A binder for this site has to satisfy two kinds of chemistry at once: the exposed edge of a β-strand, whose backbone needs precisely placed hydrogen-bond partners, and a neighbouring patch of nonpolar side chains, which needs close packing. The site belongs to an archaeal protein, the rRNA small subunit methyltransferase F RNA-binding PUA-like domain-containing protein.

Target sequence: MNVLNILNSREKKNIGRLLEGQFGCKGVLEYEFFMNSKNRIFLLSKDAGKIDMEELRVNSLGMYFGEINDRELRLSIEGSQLIGPLAKKNVLELDDEQAARWMAGEDFEVETGLKGFALIKNREDFMGCGKIAGKKLLNHVPKERRA

Starting minibinder, 63 residues: NRAMMMAYRKAITTALELRKKIDDAKLQIIIDEEKGKVTLRVTTEGGTYEIIYPYPKDDEENQ

Co-folded model of the target and the binder:
């Protein structure tokens, strides 16, 4: 039995504060936020209108956006693609070799002053979210998404 | 399961309309695949209310 909680305004503001603190994103996303018992956040458009309800080909529970634990939000690959273009900080650009290692699921060292969660970018592509601990980039690419 | 997704969407549509009117209410969507139903549970200070959207199970739907 699956339970989804539809977040209220206060809870959405808390997500917004995490996004601003971690990535410098300002403004309100035009989505409703749903959270399951495992703290995974899913998005559905506020304007998910009747025009597509019967013809809608869907991900079953909306777009998986990320997972929240305490005061940290780890974005999914799709979440990073939504947030990345809006981010003002904590974007780590990888070259092509590093991006291949990232998509293969490797942890590796990077030269960076960044700390905590960073959006991973190669060329114009956002490829998820990684945690920087010292000089080590910790990989969170799900096993089933690895190349 | 298409029937489950249709019931889910009806529940979501109602929940989003309620969210516009009641910000403090706890709104839960509960999917019970064993019983073939989606429940919108609304919890306020005044009590808990449920709206149930039953659906046929997948192999029954494809008859």
């Amino acid at each position: 039995m699956n339970v989804l909680n539809i977040l209220n305004s206060r809870e959405k503001k808390n997500i917004g504060r995490l996004l601003e603190g971690q990535f410098g994103c300002k403004g309100v996303l035009e989505y409703e936020f749903f959270m399951n018992s495992k703290n995974r956040i899913f998005l559905l458009s506020k304007d998910a209108g009747k025009i597509d309800m019967e013809e809608l080909r869907v991900n079953s529970l909306g777009m998986y956006f990320g997972e929240i634990n305490d005061r940290e939000l780890r974005l999914s690959i799709e979440g990073s693609q939504l947030i990345g273009p809006l981010a003002k900080k904590n974007v780590l650009e990888l070259d092509d070799e590093q991006a291949a290692r990232w998509m293969a699921g490797e942890d590796f060292e990077v030269e960076t002053g960044l700390k905590g969660f960073a959006l991973i970018k190669n060329r114009e592509d956002f490829m998820g979210c990684g945690k920087i601990a010292g000089k080590k980039l910790l990989n969170h690419v799900p096993k089933e998404r690895r190349a | 399961n298409r029937a489950m997704m249709m019931a889910y969407r009806k529940a979501i549509t109602t929940a989003l309309e309620l969210r516009k009117k009641i910000d403090d209410a706890k709104l839960q969507i509960i999917i019970d695949e064993e019983k073939g139903k989606v429940t919108l549970r609304v919890t306020t200070e005044g009590g808990t209310y449920e709206i149930i959207y039953p659906y046929p199970k997948d192999d029954e739907e494809n008859q």

All structures here, and all judgments of whether a mutation strengthens, weakens or maintains binding, are computed rather than measured.

In the starting design, L27, I29 and I31 of the binder's first strand pair backbone to backbone with target I6, L4 and N2, while its first helix lies against the adjoining surface. Target residues are always labelled as such below; all others are the binder's. Each variant is made from, and compared with, the running best.

## Variant 1: D58P

D58P places proline in a loop near the binder's C-terminus, where the aspartate has no lasting target contact. The variant is predicted to bring no gain and no loss, and is not kept. The proline also stays clear of the target, which probably explains the indifference.

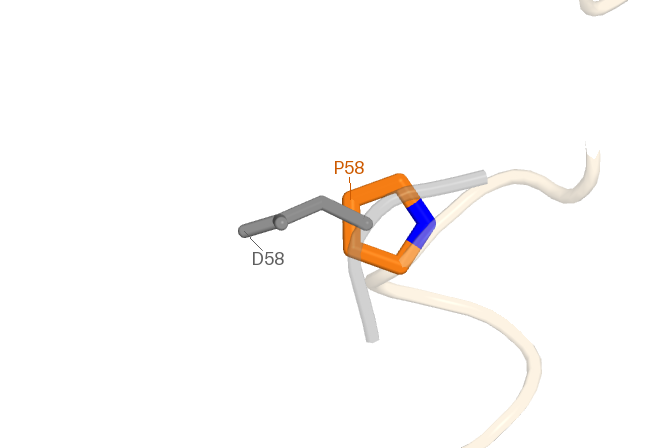
D58P, with the old binder overlaid on the new pose, the old side chain gray and the new one orange; target residues, blue in close-ups, are too distant to appear. The close-ups each come from a single predicted structure, whose polar contacts are dashed; the text follows the consensus of the predictions, so the two can differ.

## Variant 2: R9T, A15E, D32Q

In the helix, R9 grazes target M53 and L56, and A15 grazes target I6; on the strand, D32 rests against target M1. The predicted outcome is a large loss. No reliable bound arrangement emerges. A carboxylate beside nonpolar target I6 may be costly, but the mutations cannot be separated.

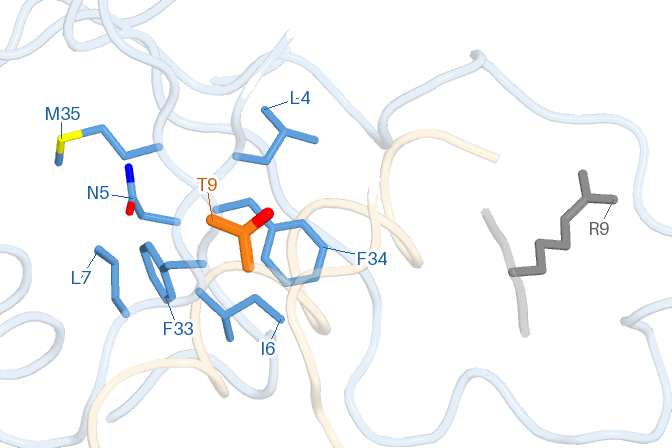
R9T overlaid on the earlier pose, with target L4 to L7 and F33 to M35.

## Variant 3: L16R, Q28M, I30L

Helix residue L16 lies against target E32. On the strand, Q28 touches target V3 and hydrogen-bonds to target N5, while I30 covers target M1 and V3. For modelled binding, the combination is severely detrimental. The binder cannot be placed with confidence, perhaps because it gains a charge at a packing position while losing a polar contact and a strand-favoring isoleucine.

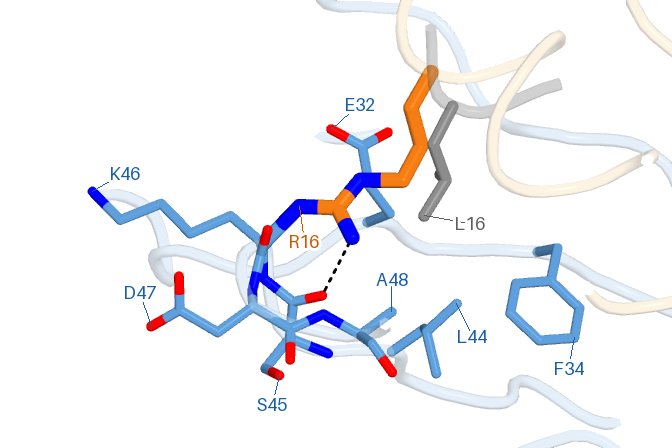
L16R with target E32, F34 and L44 to A48.

## Variant 4: D23E, Q28N, I29Y, I30K

Loop residue D23 hydrogen-bonds to the backbone and side chain of target S9, and Q28 to I30 run along target M1 and V3 to N5. Swapping in these residues is expected to leave a far weaker binder. No dependable complex forms in the model. Plausibly, glutamate overshoots the serine or tyrosine crowds the paired strands.

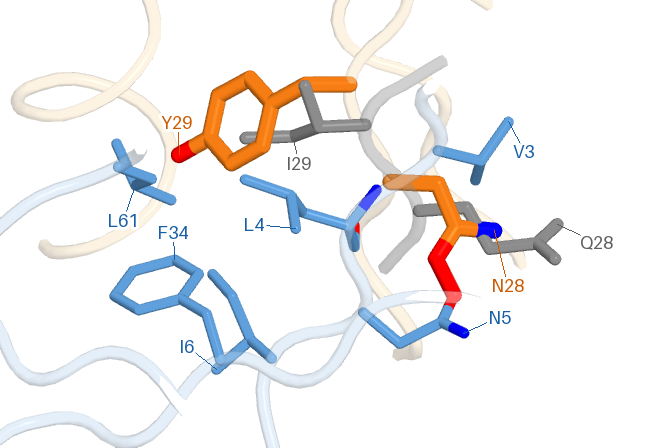
I29Y and Q28N with target V3 to I6, F34 and L61.

## Variant 5: M5Y, L27W, I31R, D32R

M5, early in the helix, brushes target V58 and N59. L27 and I31 pair with the target strand, and D32 meets target M1. The variant is dropped, with much poorer predicted binding. Its placement is unresolved, and bulky or charged residues at both ends of the strand may disrupt the pairing.

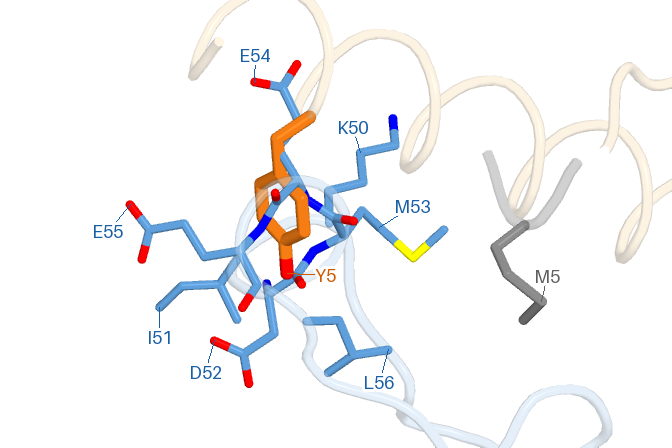
M5Y overlaid on the earlier pose, with target K50 to L56.

## Variant 6: M5Q, L16K, I31M, E33D

M5 skims target V58 and N59, L16 contacts target E32, and I31 pairs with target N2; loop residue E33 has no regular partner. Against the running best, the computed outcome is a heavy loss, without a trustworthy binding geometry. Both lysine and arginine at 16 have now accompanied losses, suggesting that nonpolar packing matters more there than a possible salt bridge, though neither is tested alone.

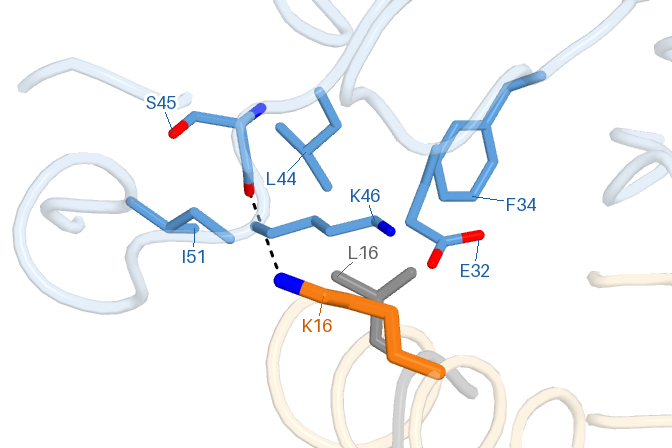
L16K with target E32, F34, L44 to K46 and I51.

## Variant 7: M5Q, T13I, D23H, I29L

M5 lightly touches target V58 and N59, helix residue T13 has no lasting contact, D23 bonds to target S9, and I29 pairs with target L4. For predicted binding, this set is detrimental. L29 keeps the pairing and nestles against target L4 and I6, while Q5 and I13 graze target V58 and M53, respectively. H23 only brushes target N8 and S9, so the lost hydrogen bonds are a likely cause.

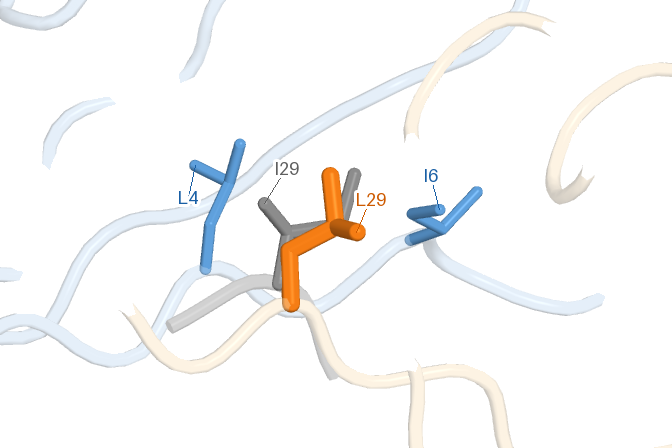
I29L with target L4 and I6.

## Variant 8: Y8L

The helix presents Y8 to target L4 and L61. Swapping in leucine is predicted to make a stronger binder, and this becomes the running best. L8 has no persistent target contact, so the contacts do not explain the gain. Possibly the smaller side chain lets the helix settle more comfortably, or leucine stabilizes the helix itself.

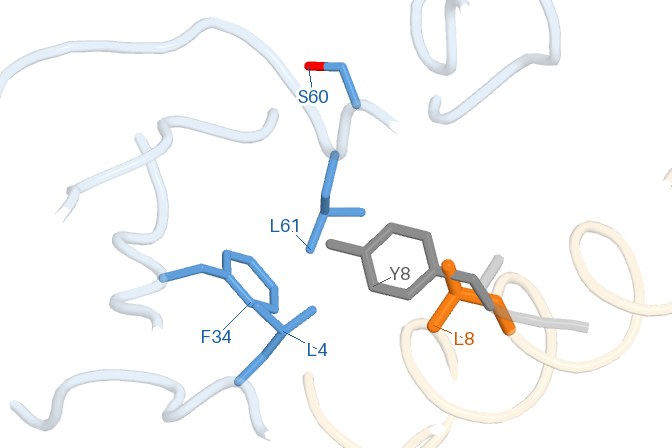
Y8L with target L4, F34, S60 and L61.

## Variant 9: R9H, A15E, D23E, D32R

R9 now hydrogen-bonds to the backbone of target I51, while A15, D23 and D32 still meet target I6, S9 and M1, respectively. This variant is discarded, as it is computed to bind far worse. It has no credible docked structure. Histidine may lack arginine's reach, and each of the other mutations has already appeared in a large loss.

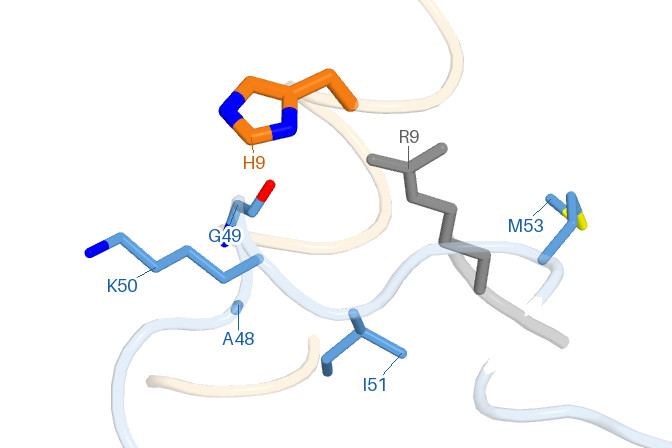
R9H overlaid on the earlier pose, with target A48 to I51 and M53.

## Variant 10: T13E, D24E, E33R

These positions make only glancing contacts: T13 with target A48, and loop residues D24 and E33 with target N8 and N2. The predicted outcome is a gain, and all three mutations are carried forward. E13 lies against target I51 and hydrogen-bonds to its backbone, and I12 now packs there too. E24 still grazes target N8, R33 has no stable partner, and Q28 and D32 lose their packing against target V3 and M1. Better anchoring of the helix is a plausible reason, although T13E is not isolated.

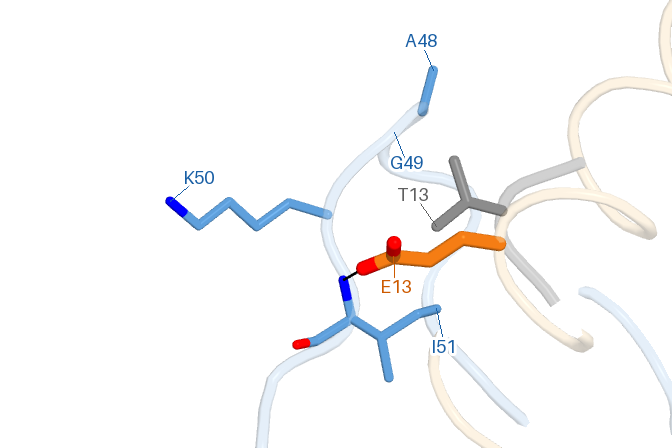
T13E with target A48 to I51.

## Variant 11: A15G, E17K, D23S, L27E

Helix residues A15 and E17 skim target I6 and A48, D23 bonds to target S9, and L27 both pairs with and covers target I6. The mutations are predicted to be strongly detrimental, and the binder finds no well-defined position. Serine may be too short to replace aspartate, and E27 would bring a charge to a nonpolar contact.

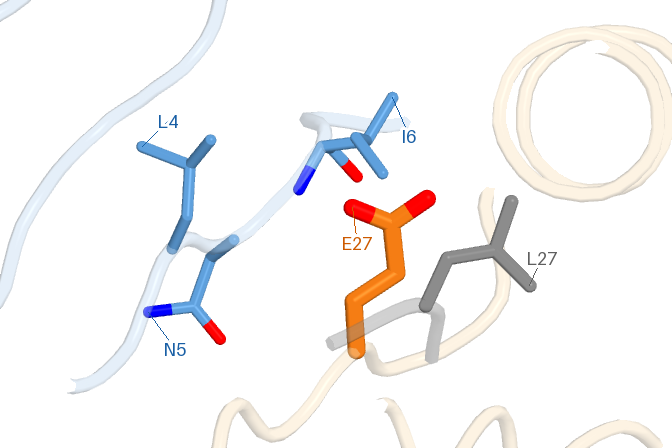
L27E overlaid on the earlier pose, with target L4, N5 and I6.

## Variant 12: E24G

E24, in the loop leading into the strand, just reaches target N8. Swapping in glycine is expected to weaken binding. G24 retains the same faint contact, so the cause may lie in added flexibility next to D23 and its hydrogen bonds.

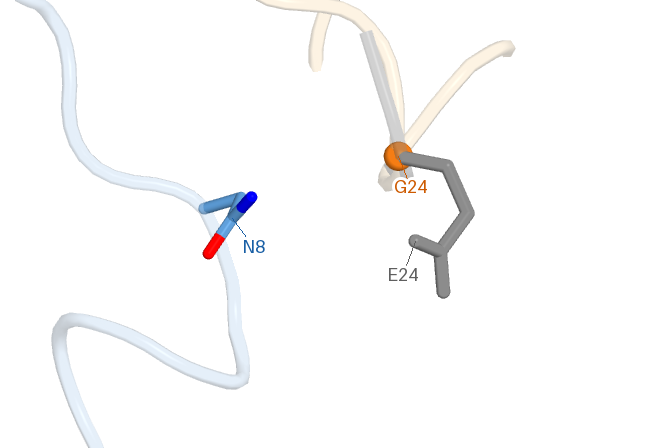
E24G with target N8.

## Variant 13: M5L, A15G, K35N, N62P

M5 now rests on target L56 and A15 grazes target I6, while loop residues K35 and N62 have no regular partners. The variant is predicted to bind better and becomes the running best. The mutated positions keep much the same contacts, but L8 now reaches target L56 and helix residue R19 packs against target I6 and L7. Hydrogen bonds from R19 to target L7 and from Q28 to target N5 disappear. Closer helix packing may underlie the gain, though no single mutation can be credited.

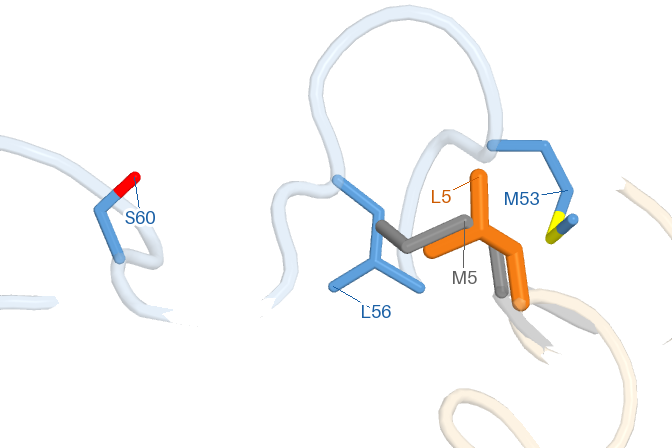
M5L with target M53, L56 and S60.

## Variant 14: L5V, R19S, D32E, R33M

L5 contacts target L56, and R19 lies along target I6 to N8, bonding to the backbone of the isoleucine. D32 again rests on target M1, and R33 brushes target N2 and V58. Relative to the running best, the modelled outcome is a large loss.

V5, S19 and E32 make only faint contacts. M33 now pairs with target N2, I29 with target I6, and the L27 backbone bonds to target N8, suggesting that the strand has slipped by two residues. L16 gains contact with target I6, but L8 leaves target L56, and E13 and D23 lose their bonds to the target backbone. The new pairing apparently cannot replace these anchors.

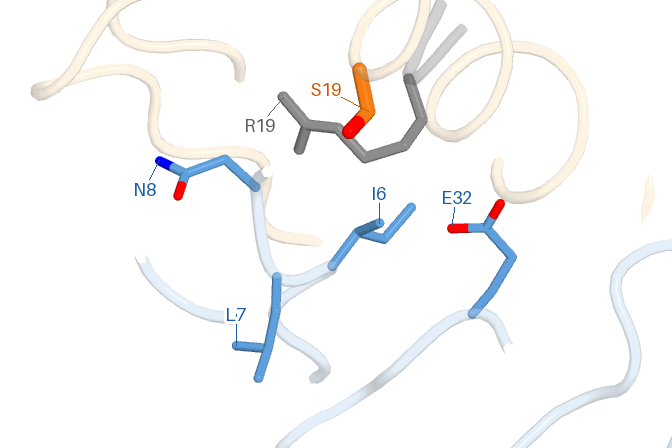
R19S with target I6, L7, N8 and E32.

## Variant 15: D32T

D32 sits at the end of the strand against target M1. For predicted binding, threonine here is severely detrimental, leaving no convincing complex. So modest a contact does not explain the size of the effect; the aspartate's charge or shape may help hold the strand end in place. Earlier variants that replace D32 could share this cause.

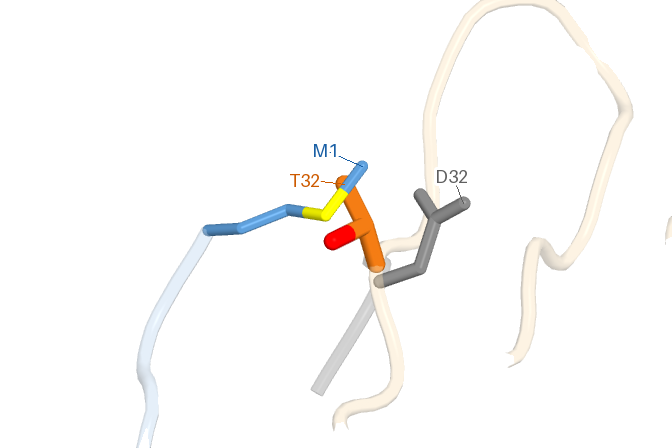
D32T overlaid on the earlier pose, with target M1.

## Variant 16: L8Y, R9Y, I29K, D32N

L8 touches target L56, R9 lies across target I51 and M53, I29 pairs with target L4 and contacts target I6, and D32 meets target M1. With these swaps, the binder is expected to be far weaker, and its bound geometry is uncertain. Reversing Y8L, charging a nonpolar strand position and removing D32 could each contribute.

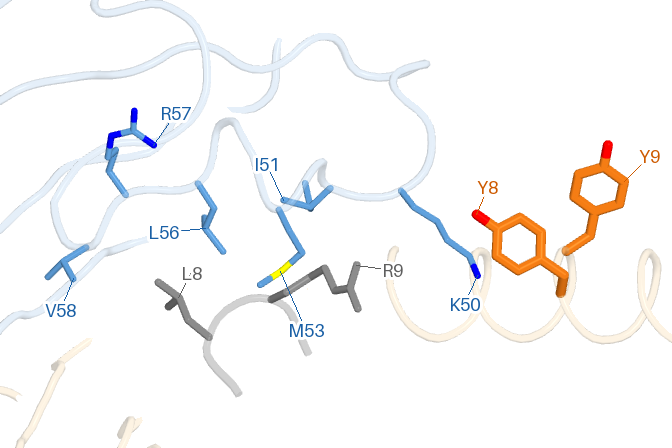
L8Y and R9Y overlaid on the earlier pose, with target K50, I51, M53 and L56 to V58.

## Variant 17: D59G

D59 lies in the C-terminal loop without a lasting target contact. The variant is computed to bind about equally well and is not kept. G59 likewise has no partner, the probable reason for the neutral result. Elsewhere, R19 trades its packing against target L7 for a hydrogen bond to that residue's backbone.

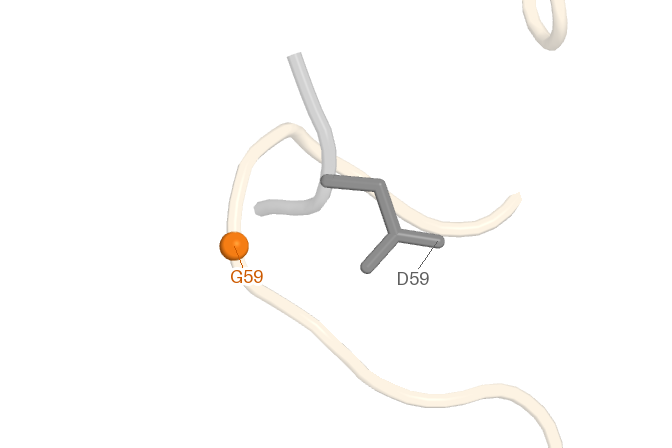
D59G, with no target residue near enough to be drawn.

## The resulting design and its interface

The overall best is variant 13, which carries M5L, Y8L, T13E, A15G, D24E, E33R, K35N and N62P. It is predicted to bind far better than the starting design, through a confidently modelled interface.

Final sequence: NRAMLMALRKAIETGLELRKKIDEAKLQIIIDRENGKVTLRVTTEGGTYEIIYPYPKDDEEPQ

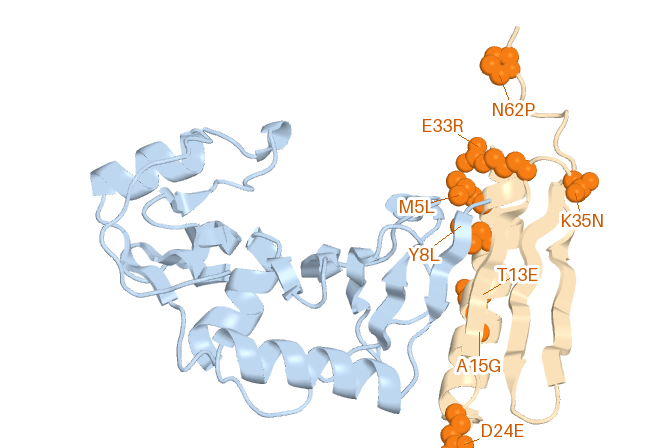
The final complex, with the target pale blue, the binder pale orange and side chains that differ from the start as orange spheres.

The predictions favor a strand that stays in register with the target's edge: aliphatic L27, I29 and I31 paired with target I6, L4 and N2, I30 over target M1 and V3, and aspartate at 32. At the other end of this pairing, they favor a long hydrogen-bond donor, R19, for the backbone of target I6, and a short acceptor, D23, for target S9.

On the helix, they favor nonpolar, nonaromatic packing. M4 and M6 meet target V58 and M53, L5 and L8 share target L56, I12 sits among target F34, I51 and L61, and L16 covers target E32 and F34. Long polar side chains complete this face, with R9 across target I51 and M53, and E13 bonded to the backbone of target I51.

Single mutations argue against tyrosine at 8, glycine at 24 and threonine at 32. With less certainty, combined mutations argue against any other replacement of D32 or D23, shortening R19, or placing charge at 15, 16, 27, 29 or 31. The mutations at 58 and 59, away from the interface, leave predicted binding essentially unchanged.